User: The target is tRNA 2-thiouridine synthesizing protein A from Corynebacterium renale, and the binder is a nanobody.

Target sequence: MHHDGVDKQPVTPPKFHYEWLGGELSCGELLLKLKGVMEENLQPGQIIKMVTGDPGAFIDVPAWCGLTGHELMLRDGHDYYIRFLPHTKGA

Starting nanobody: QVQLQESGGGLVQAGGSLRLSCAASGRTSSIAAMGWFRQAPGKEREFVATIAWLDGSTYYTDSVKGRFTISRDNAKNTVYLQMNSLKPDDTAVYYCAAAEGYRPGSFPESKIDYWGQGTQVTVSS

Folding the sequences together gives this model.
């Protein structure tokens, strides 16, 4: 059953500590750079807003968060809100 | 590979106004924030103002609050610095700056990825 009639509600994005635009990056290159940006600019528990137009990101980012232990808090269109949790899992 | 080109500097009497422009070209899709720094002779370069590119939020150093306004024109990839009520202490070379990442309320020089060549602003008494 498809939920086409479900009311759309505005989603309040989490407060973020750093914003980074992925530009033309995609796939593994995007995620590798994202990892470095988070490590350089965030303390554990802080949130990055990553902006990407890469159509694969809606699959790749959640999978990457599962592998690394970072928390995908929200996807809102091209905006990905990720909590930096560098010591929960290896990946 | 982003190029920044400032314009609008010059000589103005105290109490006057100037508007600086900075046009970005090249691979601008990675720019998260743009802003302005200034460097007076014999001093370190200091932050003036920044604007987050996507949501338009702004942040200013205390000495320019209420006098300077940063704004953007997304269609032209251009930021502006409207400088009103200018004081001799505002005399400096003003540099446009752009960064690929942005921390709200902070635009530290060490995180700037691209710099313009600078434009001189001289405020006479």
């Amino acid at each position: 059953m498809h939920h086409d009639g479900v009311d759309k509600q505005p989603v309040t994005p989490p407060k973020f500590h750093y914003e980074w635009l992925g530009g033309e990056l995609s796939c593994g290159e995007l995620l590798l750079k994202l990892k470095g940006v988070m490590e350089e600019n965030l303390q554990p528990g802080q949130i990055i807003k990553m902006v990407t137009g890469d159509p694969g990101a809606f699959i790749d980012v959640p999978a990457w968060c599962g592998l690394t232990g970072h928390e995908l808090m929200l996807r809102d269109g091209h905006d990905y809100y990720i909590r930096f949790l560098p010591h929960t899992k290896g990946a | 590979q982003v190029q920044l080109q400032e314009s609008g500097g010059g000589l103005v009497q105290a109490g006057g106004s100037l508007r600086l422009s900075c046009a970005a070209s090249g691979r601008t899709s990675s720019i998260a924030a743009m802003g302005w720094f200034r460097q007076a002779p014999g001093k370190e370069r200091e932050f003036v103002a920044t604007i987050a590119w996507l949501d338009g939020s702004t942040y200013y150093t205390d000495s320019v609050k209420g006098r300077f306004t940063i704004s953007r024109d997304n269609a032209k990839n251009t930021v502006y610095l409207q400088m009103n009520s200018l004081k001799p202490d505002d005399t400096a070379v003003y540099y446009c700056a752009a960064a690929e990442g942005y921390r709200p309320g902070s635009f530290p020089e060490s995180k700037i990825d691209y710099w313009g060549q600078g434009t001189q602003v001289t405020v006479s008494s």

How does this design sit on the target?

Expert: Everything here is computed rather than measured, both the structures and whether a mutation strengthens, weakens or maintains binding. Numbering runs sequentially along each chain, without an antibody scheme.

CDR3 lies along a target strand, the backbones of Glu100 and Tyr102 hydrogen-bonding to those of target Leu21 and Glu19. Nanobody Arg103 and Pro104 rest against target Tyr18 and Phe16, while Arg103 and Lys111 hydrogen-bond to Asn41 in a target helix. CDR2's Leu54 covers target Leu21 and Val51, and CDR1's Ser29 hydrogen-bonds to Glu24 in a target loop.

Each step mutates the nanobody and is compared with the parent, the best design so far.

User: The first step combines Leu54→Pro, Tyr102→Phe and Lys111→Gly, altering the contacts with target Leu21, Val51, Glu19 and Asn41. Should I expect a boost in binding?

Expert: No, expect a steep decline, with no reliable pose. Proline shortens a hydrophobic contact and constrains CDR2, while glycine has no side chain to reach target Asn41. Either could matter, but the mutations aren't separated.

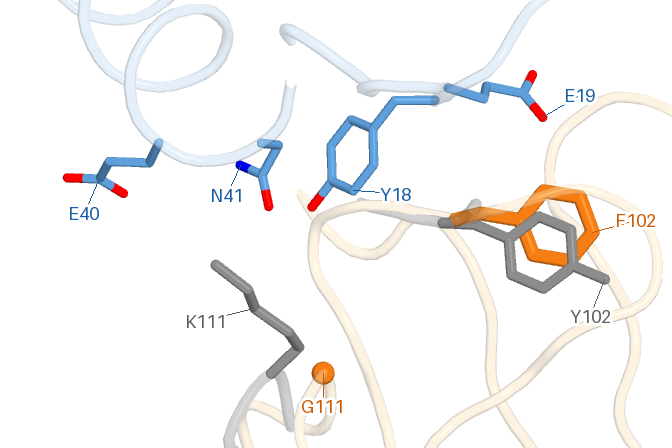
Tyr102→Phe and Lys111→Gly near target Glu19 and Asn41, with old side chains gray, new ones orange and target residues blue. The close-ups each come from a single predicted structure, whose polar contacts are dashed; the text goes by what most predictions agree on, which may be fewer bonds.

User: Ser30 grazes target Leu21 and Gly23, and Gly101 grazes target Tyr18, Glu19 and Trp20. Is a variant with Ser30→Ala and Gly101→Phe worse than the parent?

Expert: Yes, it's predicted to be far worse, and the complex can't be modelled confidently. Gly101 sits between two residues paired with the target strand, where a ring may not fit, though Ala30 could contribute.

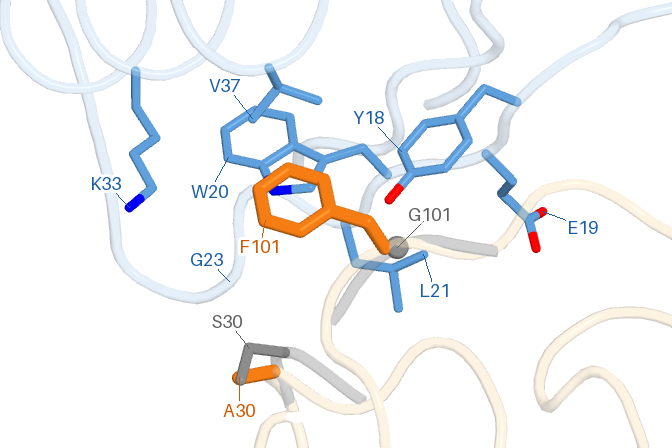
Ser30→Ala and Gly101→Phe overlaid on the parent's pose, near target Tyr18, Trp20 and Gly23.

User: Predict how Gly101→Thr alone, beside that same strand, affects complex formation.

Expert: It's predicted to be strongly disfavoured, again without a dependable pose. Even a modest side chain is costly, suggesting that this position needs glycine's small size or backbone freedom.

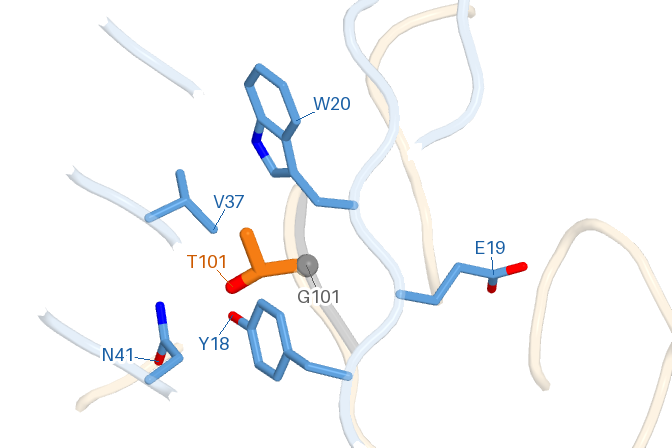
Gly101→Thr overlaid on the parent's pose, near target Tyr18, Glu19 and Trp20.

User: Arg27 brushes target Glu24, and Ser29 hydrogen-bonds to it. If Arg27→Phe and Ser29→Phe were the only differences, would binding stay the same?

Expert: No, predicted binding decreases, and the placement becomes uncertain. Two polar groups near a carboxylate give way to rings that can't hydrogen-bond with it, a plausible chemical mismatch.

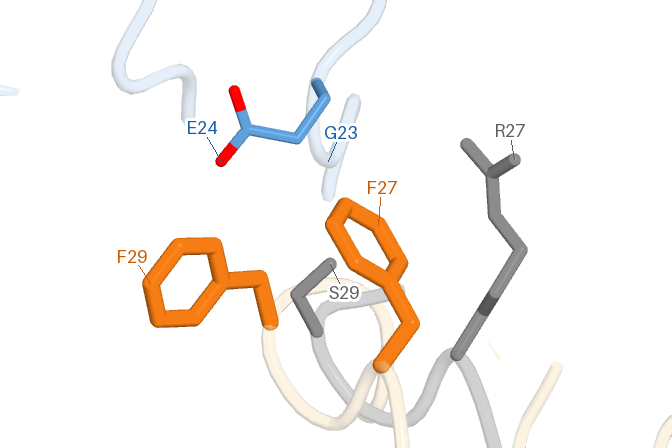
Arg27→Phe and Ser29→Phe beside target Gly23 and Glu24.

User: Should I expect a boost from Ser30→Gly, where serine only skims target Leu21 and Gly23?

Expert: No, expect about the same binding. Glycine keeps both light contacts, so the hydroxyl seems to contribute little. The starting design remains the parent.

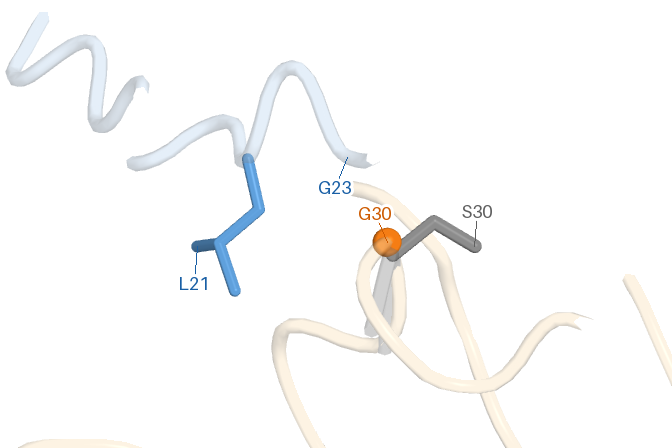
Ser30→Gly near target Leu21 and Gly23.

User: Arg103 leans on target Tyr18 and hydrogen-bonds to the backbone of target Asn41. Is Arg103→Tyr worse than the parent?

Expert: Yes, much worse in the predictions, with no trustworthy pose. A broad, rigid ring may fit poorly where arginine's flexible chain threads past target Tyr18.

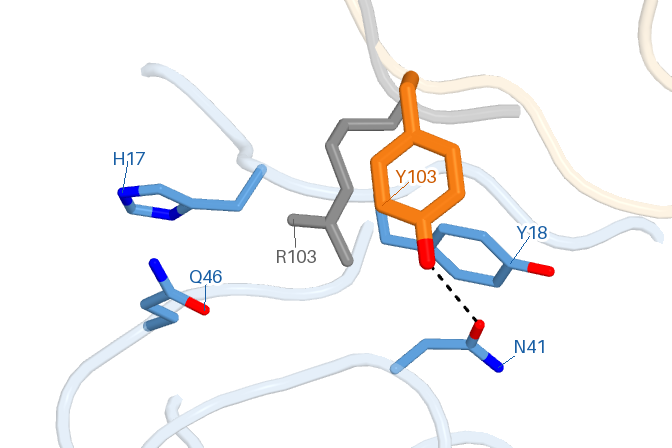
Arg103→Tyr among target His17, Tyr18, Asn41 and Gln46.

User: Tyr102 pairs with the backbone of target Glu19, and Pro104 rests on target Phe16. What do you predict for Tyr102→Lys with Pro104→Tyr?

Expert: Complex formation is predicted to be heavily disfavoured, and no clear pose emerges. Lysine might seem suited to a glutamate, but the original bond uses backbone atoms. Losing the aromatic ring or proline's rigidity may unsettle CDR3.

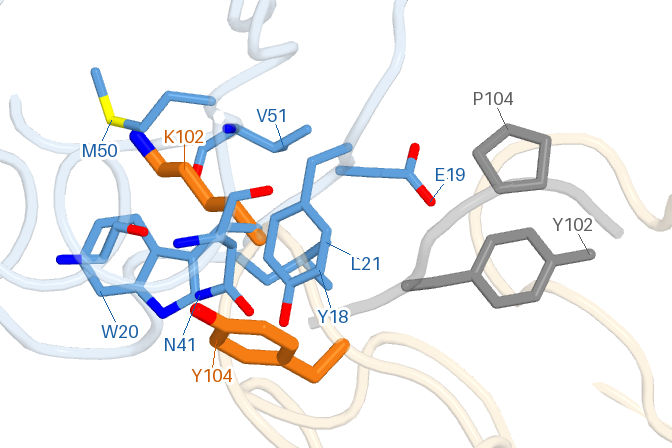
Tyr102→Lys and Pro104→Tyr overlaid on the parent's pose, near target Tyr18, Glu19 and Trp20.

User: Would binding stay the same with Ser29→Lys and Tyr102→Ile, at the residues bonded to target Glu24 and Glu19?

Expert: No, it's expected to fall sharply, leaving the pose unresolved. Any attraction between lysine and target Glu24 is evidently insufficient. The extra length at 29 and the missing ring at 102 are both suspects.

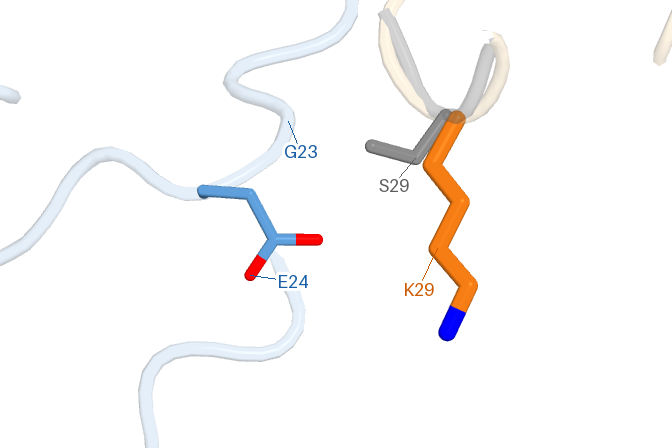
Ser29→Lys overlaid on the parent's pose, beside target Gly23 and Glu24.

User: Met34, in CDR1, has no lasting contact with the target. Should I expect Met34→Arg to boost binding?

Expert: Yes, a boost is predicted, and this becomes the parent. Arg34 makes no lasting contact either, but nanobody Arg27 gains a salt bridge to target Glu24. The effect may be indirect, through the arrangement of CDR1 or added positive charge.

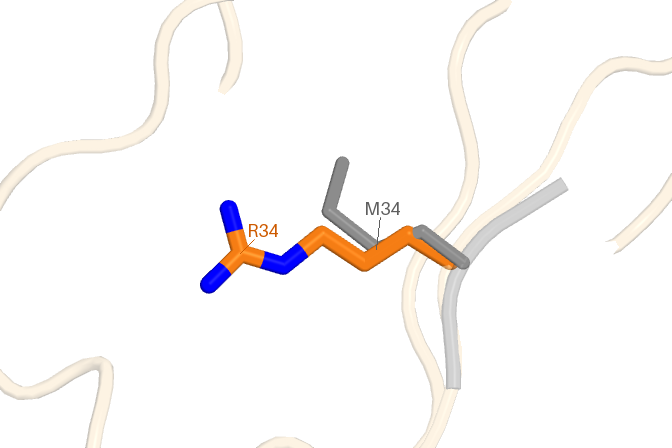
Met34→Arg, with no target residue close enough to be drawn.

User: In this parent, Ser29 only brushes target Leu21, Gly23 and Glu24. Is Ser29→Tyr worse?

Expert: Yes, it's predicted to be far worse, even though tyrosine settles against target Gly23 and Glu24. The added contact doesn't explain the loss; perhaps accommodating the ring strains CDR1.

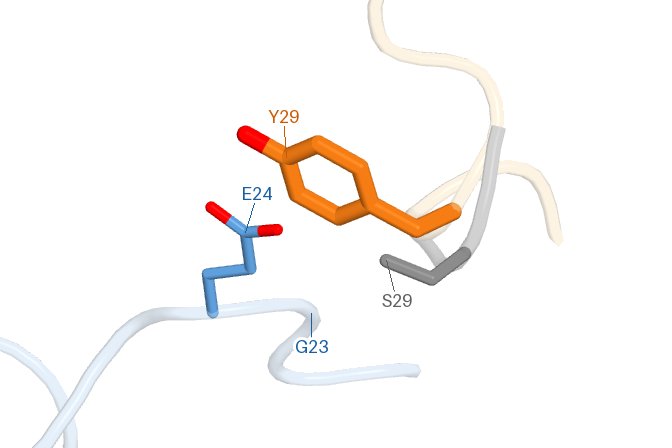
Ser29→Tyr beside target Gly23 and Glu24.

User: Predict the effect of Tyr102→Leu with Lys111→Tyr, at the residues that hydrogen-bond to target Glu19 and Asn41.

Expert: The complex is predicted to be strongly disfavoured, with no convincing pose. Leucine lacks a flat ring, and tyrosine may not reach target Asn41 as flexible lysine does. Their effects can't be told apart.

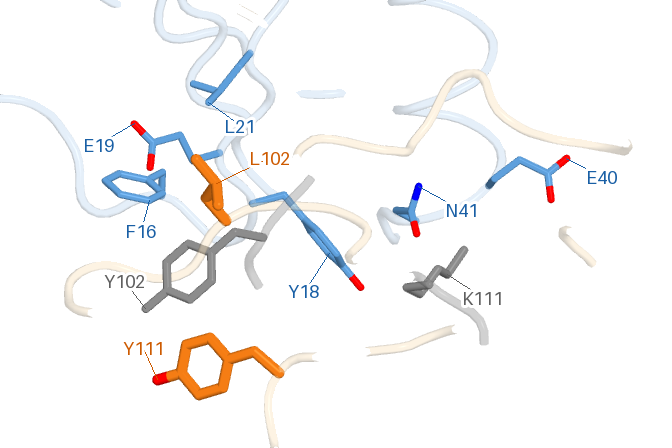
Tyr102→Leu and Lys111→Tyr near target Phe16, Glu19 and Asn41.

User: Ser30 lightly touches target Leu21 and Gly23, while Glu100 and Tyr102 pair with the target strand. With Ser30→Gly, Glu100→Asn and Tyr102→Phe, would binding stay the same?

Expert: Yes, predicted binding is about the same, so the Arg34 parent stays. Both backbone bonds survive, and Phe102 lies against target Glu19. At target Glu24, Ser29's hydrogen bond returns and Arg27's salt bridge goes. Phenylalanine's acceptability here suggests that the first step's loss owes more to its other mutations.

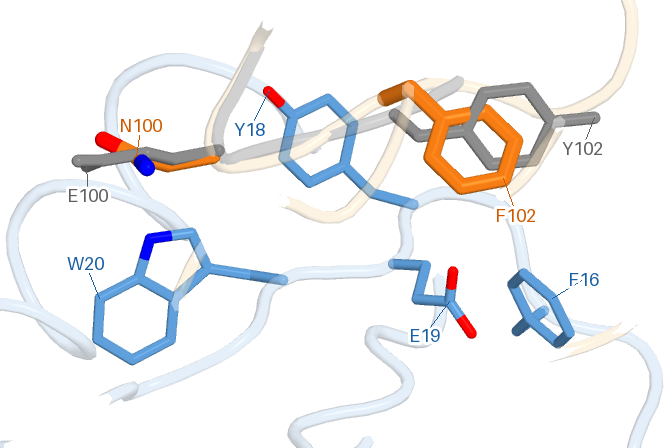
Glu100→Asn and Tyr102→Phe along target Tyr18, Glu19 and Trp20.

User: Ala32 just reaches target Glu19 and Leu21. Should I expect a boost from Ala32→Tyr?

Expert: No, expect a large decline and no settled pose. Alanine's light contact probably reflects a tight space, where tyrosine would push the nanobody off the strand.

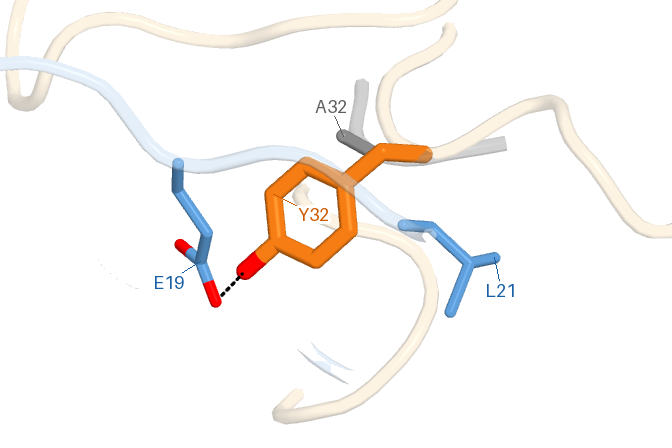
Ala32→Tyr beside target Glu19 and Leu21.

User: Glu100 pairs with target Leu21, and Arg103 contacts target Tyr18 and Asn41. Is a variant with Glu100→His and Arg103→Val worse than the parent?

Expert: No, it's predicted to be better and becomes the parent. Val103 still packs against target Tyr18, and Tyr102 gains contact with target Phe16. Yet the bond from 103 to target Asn41 disappears, and His100 only skims the strand. Better packing, or removing a negative charge near target Glu19, may outweigh those losses.

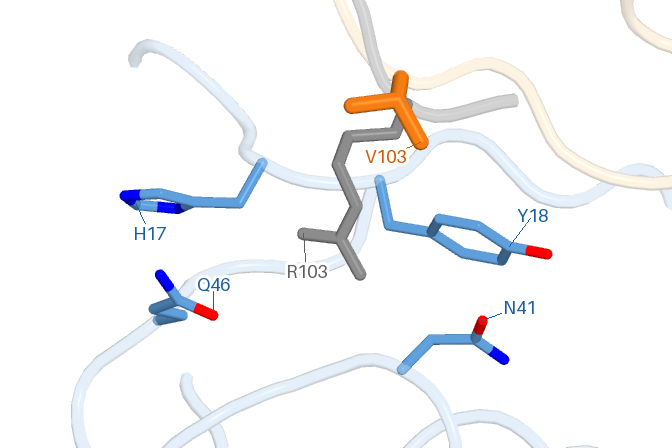
Arg103→Val among target His17, Tyr18, Asn41 and Gln46.

User: Pro104 now rests on target Phe16 and His17. What do you predict for Pro104→Ala?

Expert: Complex formation is predicted to be disfavoured. Alanine keeps both contacts and adds a backbone hydrogen bond to target His17, so the contacts don't account for it. Proline's ring may hold CDR3 in a shape ready to bind.

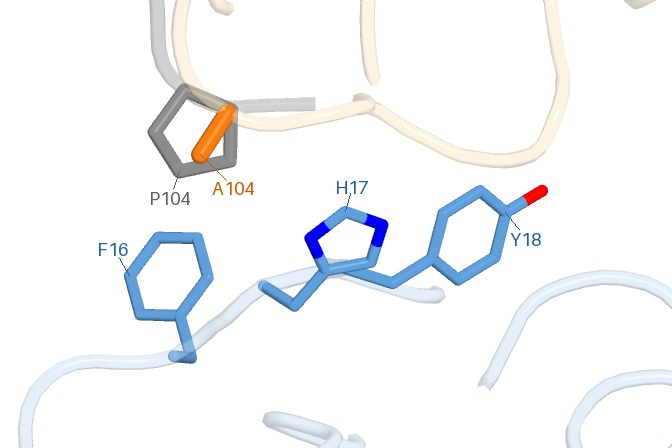
Pro104→Ala against target Phe16, His17 and Tyr18.

User: Ser29 skims target Leu21, Gly23 and Glu24, while Tyr102 lies against target Phe16 and pairs with Glu19. Would binding stay the same with Ser29→Pro and Tyr102→Trp?

Expert: No, the predictions show a large decrease and no reliable placement. Proline could distort CDR1, or tryptophan could be too large for the space beside the strand.

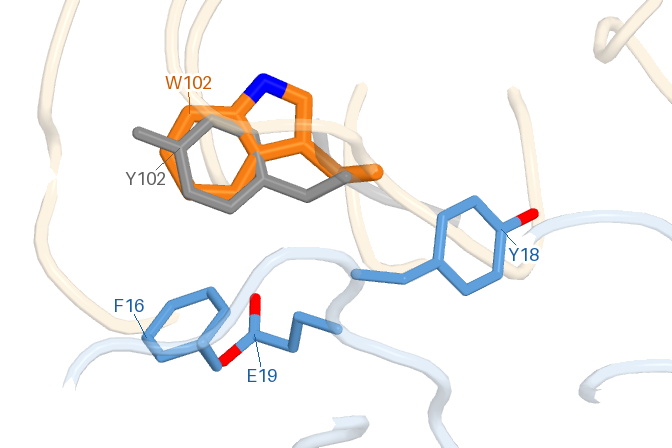
Tyr102→Trp near target Phe16, Tyr18 and Glu19.

User: Should I expect a boost from Ser29→Thr, at those same light contacts, together with Asp55→Ser, where aspartate has no steady target contact?

Expert: Yes, a boost is likely, and both mutations enter the parent. Thr29 keeps the light contacts and Ser55 gains none, so the cause is unclear. Threonine preserves a small hydroxyl side chain, and losing aspartate may ease repulsion from the target's glutamates.

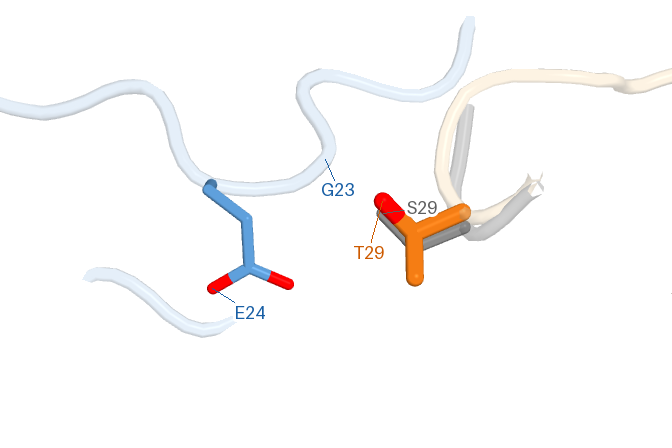
Ser29→Thr beside target Gly23 and Glu24.

User: Ser30 grazes target Leu21, Val103 packs against target Tyr18, and Pro108 has no lasting contact. Is a variant with Ser30→Gly, Val103→Arg and Pro108→Arg worse?

Expert: No, it's predicted to be better and takes over as parent. Arg103 regains the bond to target Asn41's backbone, Gly30 brushes target Leu21 and Gly23, and Arg108 makes no steady contact. Along the strand, His100 pairs with target Leu21, Gly101's backbone bonds to target Tyr18, and Tyr102 adds a bond to target Glu19 while leaving Phe16. That richer network may explain the gain, though no single mutation can be credited.

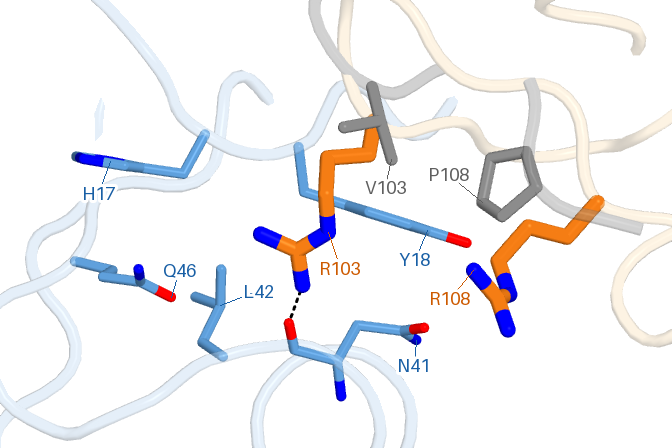
Val103→Arg and Pro108→Arg, with target Tyr18, Asn41 and Gln46.

User: Pro104 still rests on target Phe16 and His17. Predict the effect of Pro104→Ile on complex formation.

Expert: It's predicted to be strongly disfavoured. Isoleucine keeps those contacts and bonds to target His17's backbone, and Arg103 packs against target Tyr18. However, Ala32 loses its packing on target Leu21, and the newly gained bonds from Gly101 and Tyr102 vanish. As with alanine, an extra backbone bond seems poor compensation for proline's shape.

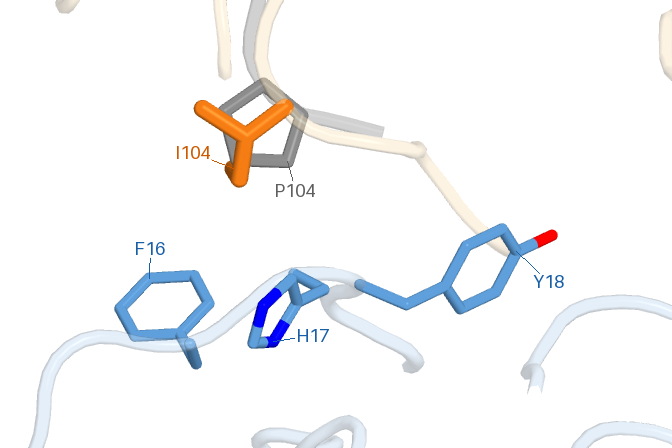
Pro104→Ile against target Phe16, His17 and Tyr18.

User: Which design comes out best overall?

Expert: The one carrying Ser29→Thr, Ser30→Gly, Met34→Arg, Asp55→Ser, Glu100→His and Pro108→Arg, with Arg103 restored. It's predicted to bind far better than the start, with a confidently modelled interface.

Its sequence is: QVQLQESGGGLVQAGGSLRLSCAASGRTTGIAARGWFRQAPGKEREFVATIAWLSGSTYYTDSVKGRFTISRDNAKNTVYLQMNSLKPDDTAVYYCAAAHGYRPGSFRESKIDYWGQGTQVTVSS

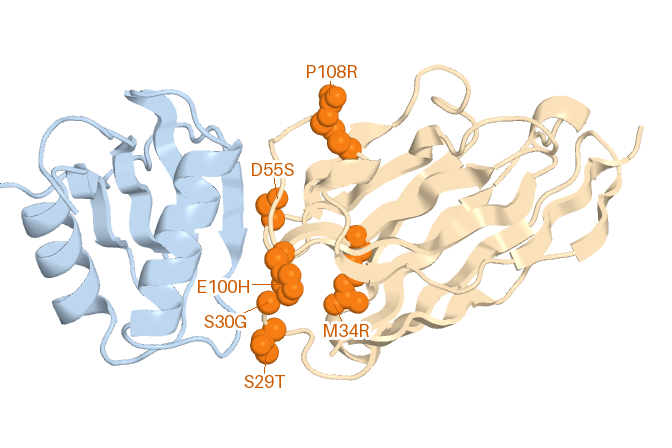
The whole final complex, with the target pale blue, the nanobody pale orange and side chains that differ from the start as orange spheres.

User: What does this target want from a binder?

Expert: The predictions favour a CDR3 that pairs backbones with the target strand from Tyr18 to Leu21. Nanobody position 100 accepts several polar residues, including histidine. Position 101 favours glycine, 102 tyrosine or phenylalanine, and 104 proline against target Phe16 and His17. Arg103 and Lys111 reach target Asn41, although valine also serves at 103 alongside His100.

Small Ala32 and hydrophobic Leu54 cover target Leu21, with Leu54 also meeting Val51. The roles of Leu54 and Lys111 aren't tested singly. Near the target's Gly23 and Glu24, the predictions favour serine or threonine at 29 and serine or glycine at 30. Every improving step also adds positive charge or removes negative charge somewhere, though that link is only an inference.

They disfavour bulk at 29, 32 and 101, tyrosine at 103, and replacing Pro104. On this surface, preserving the loop's fit appears to matter more than adding contacts.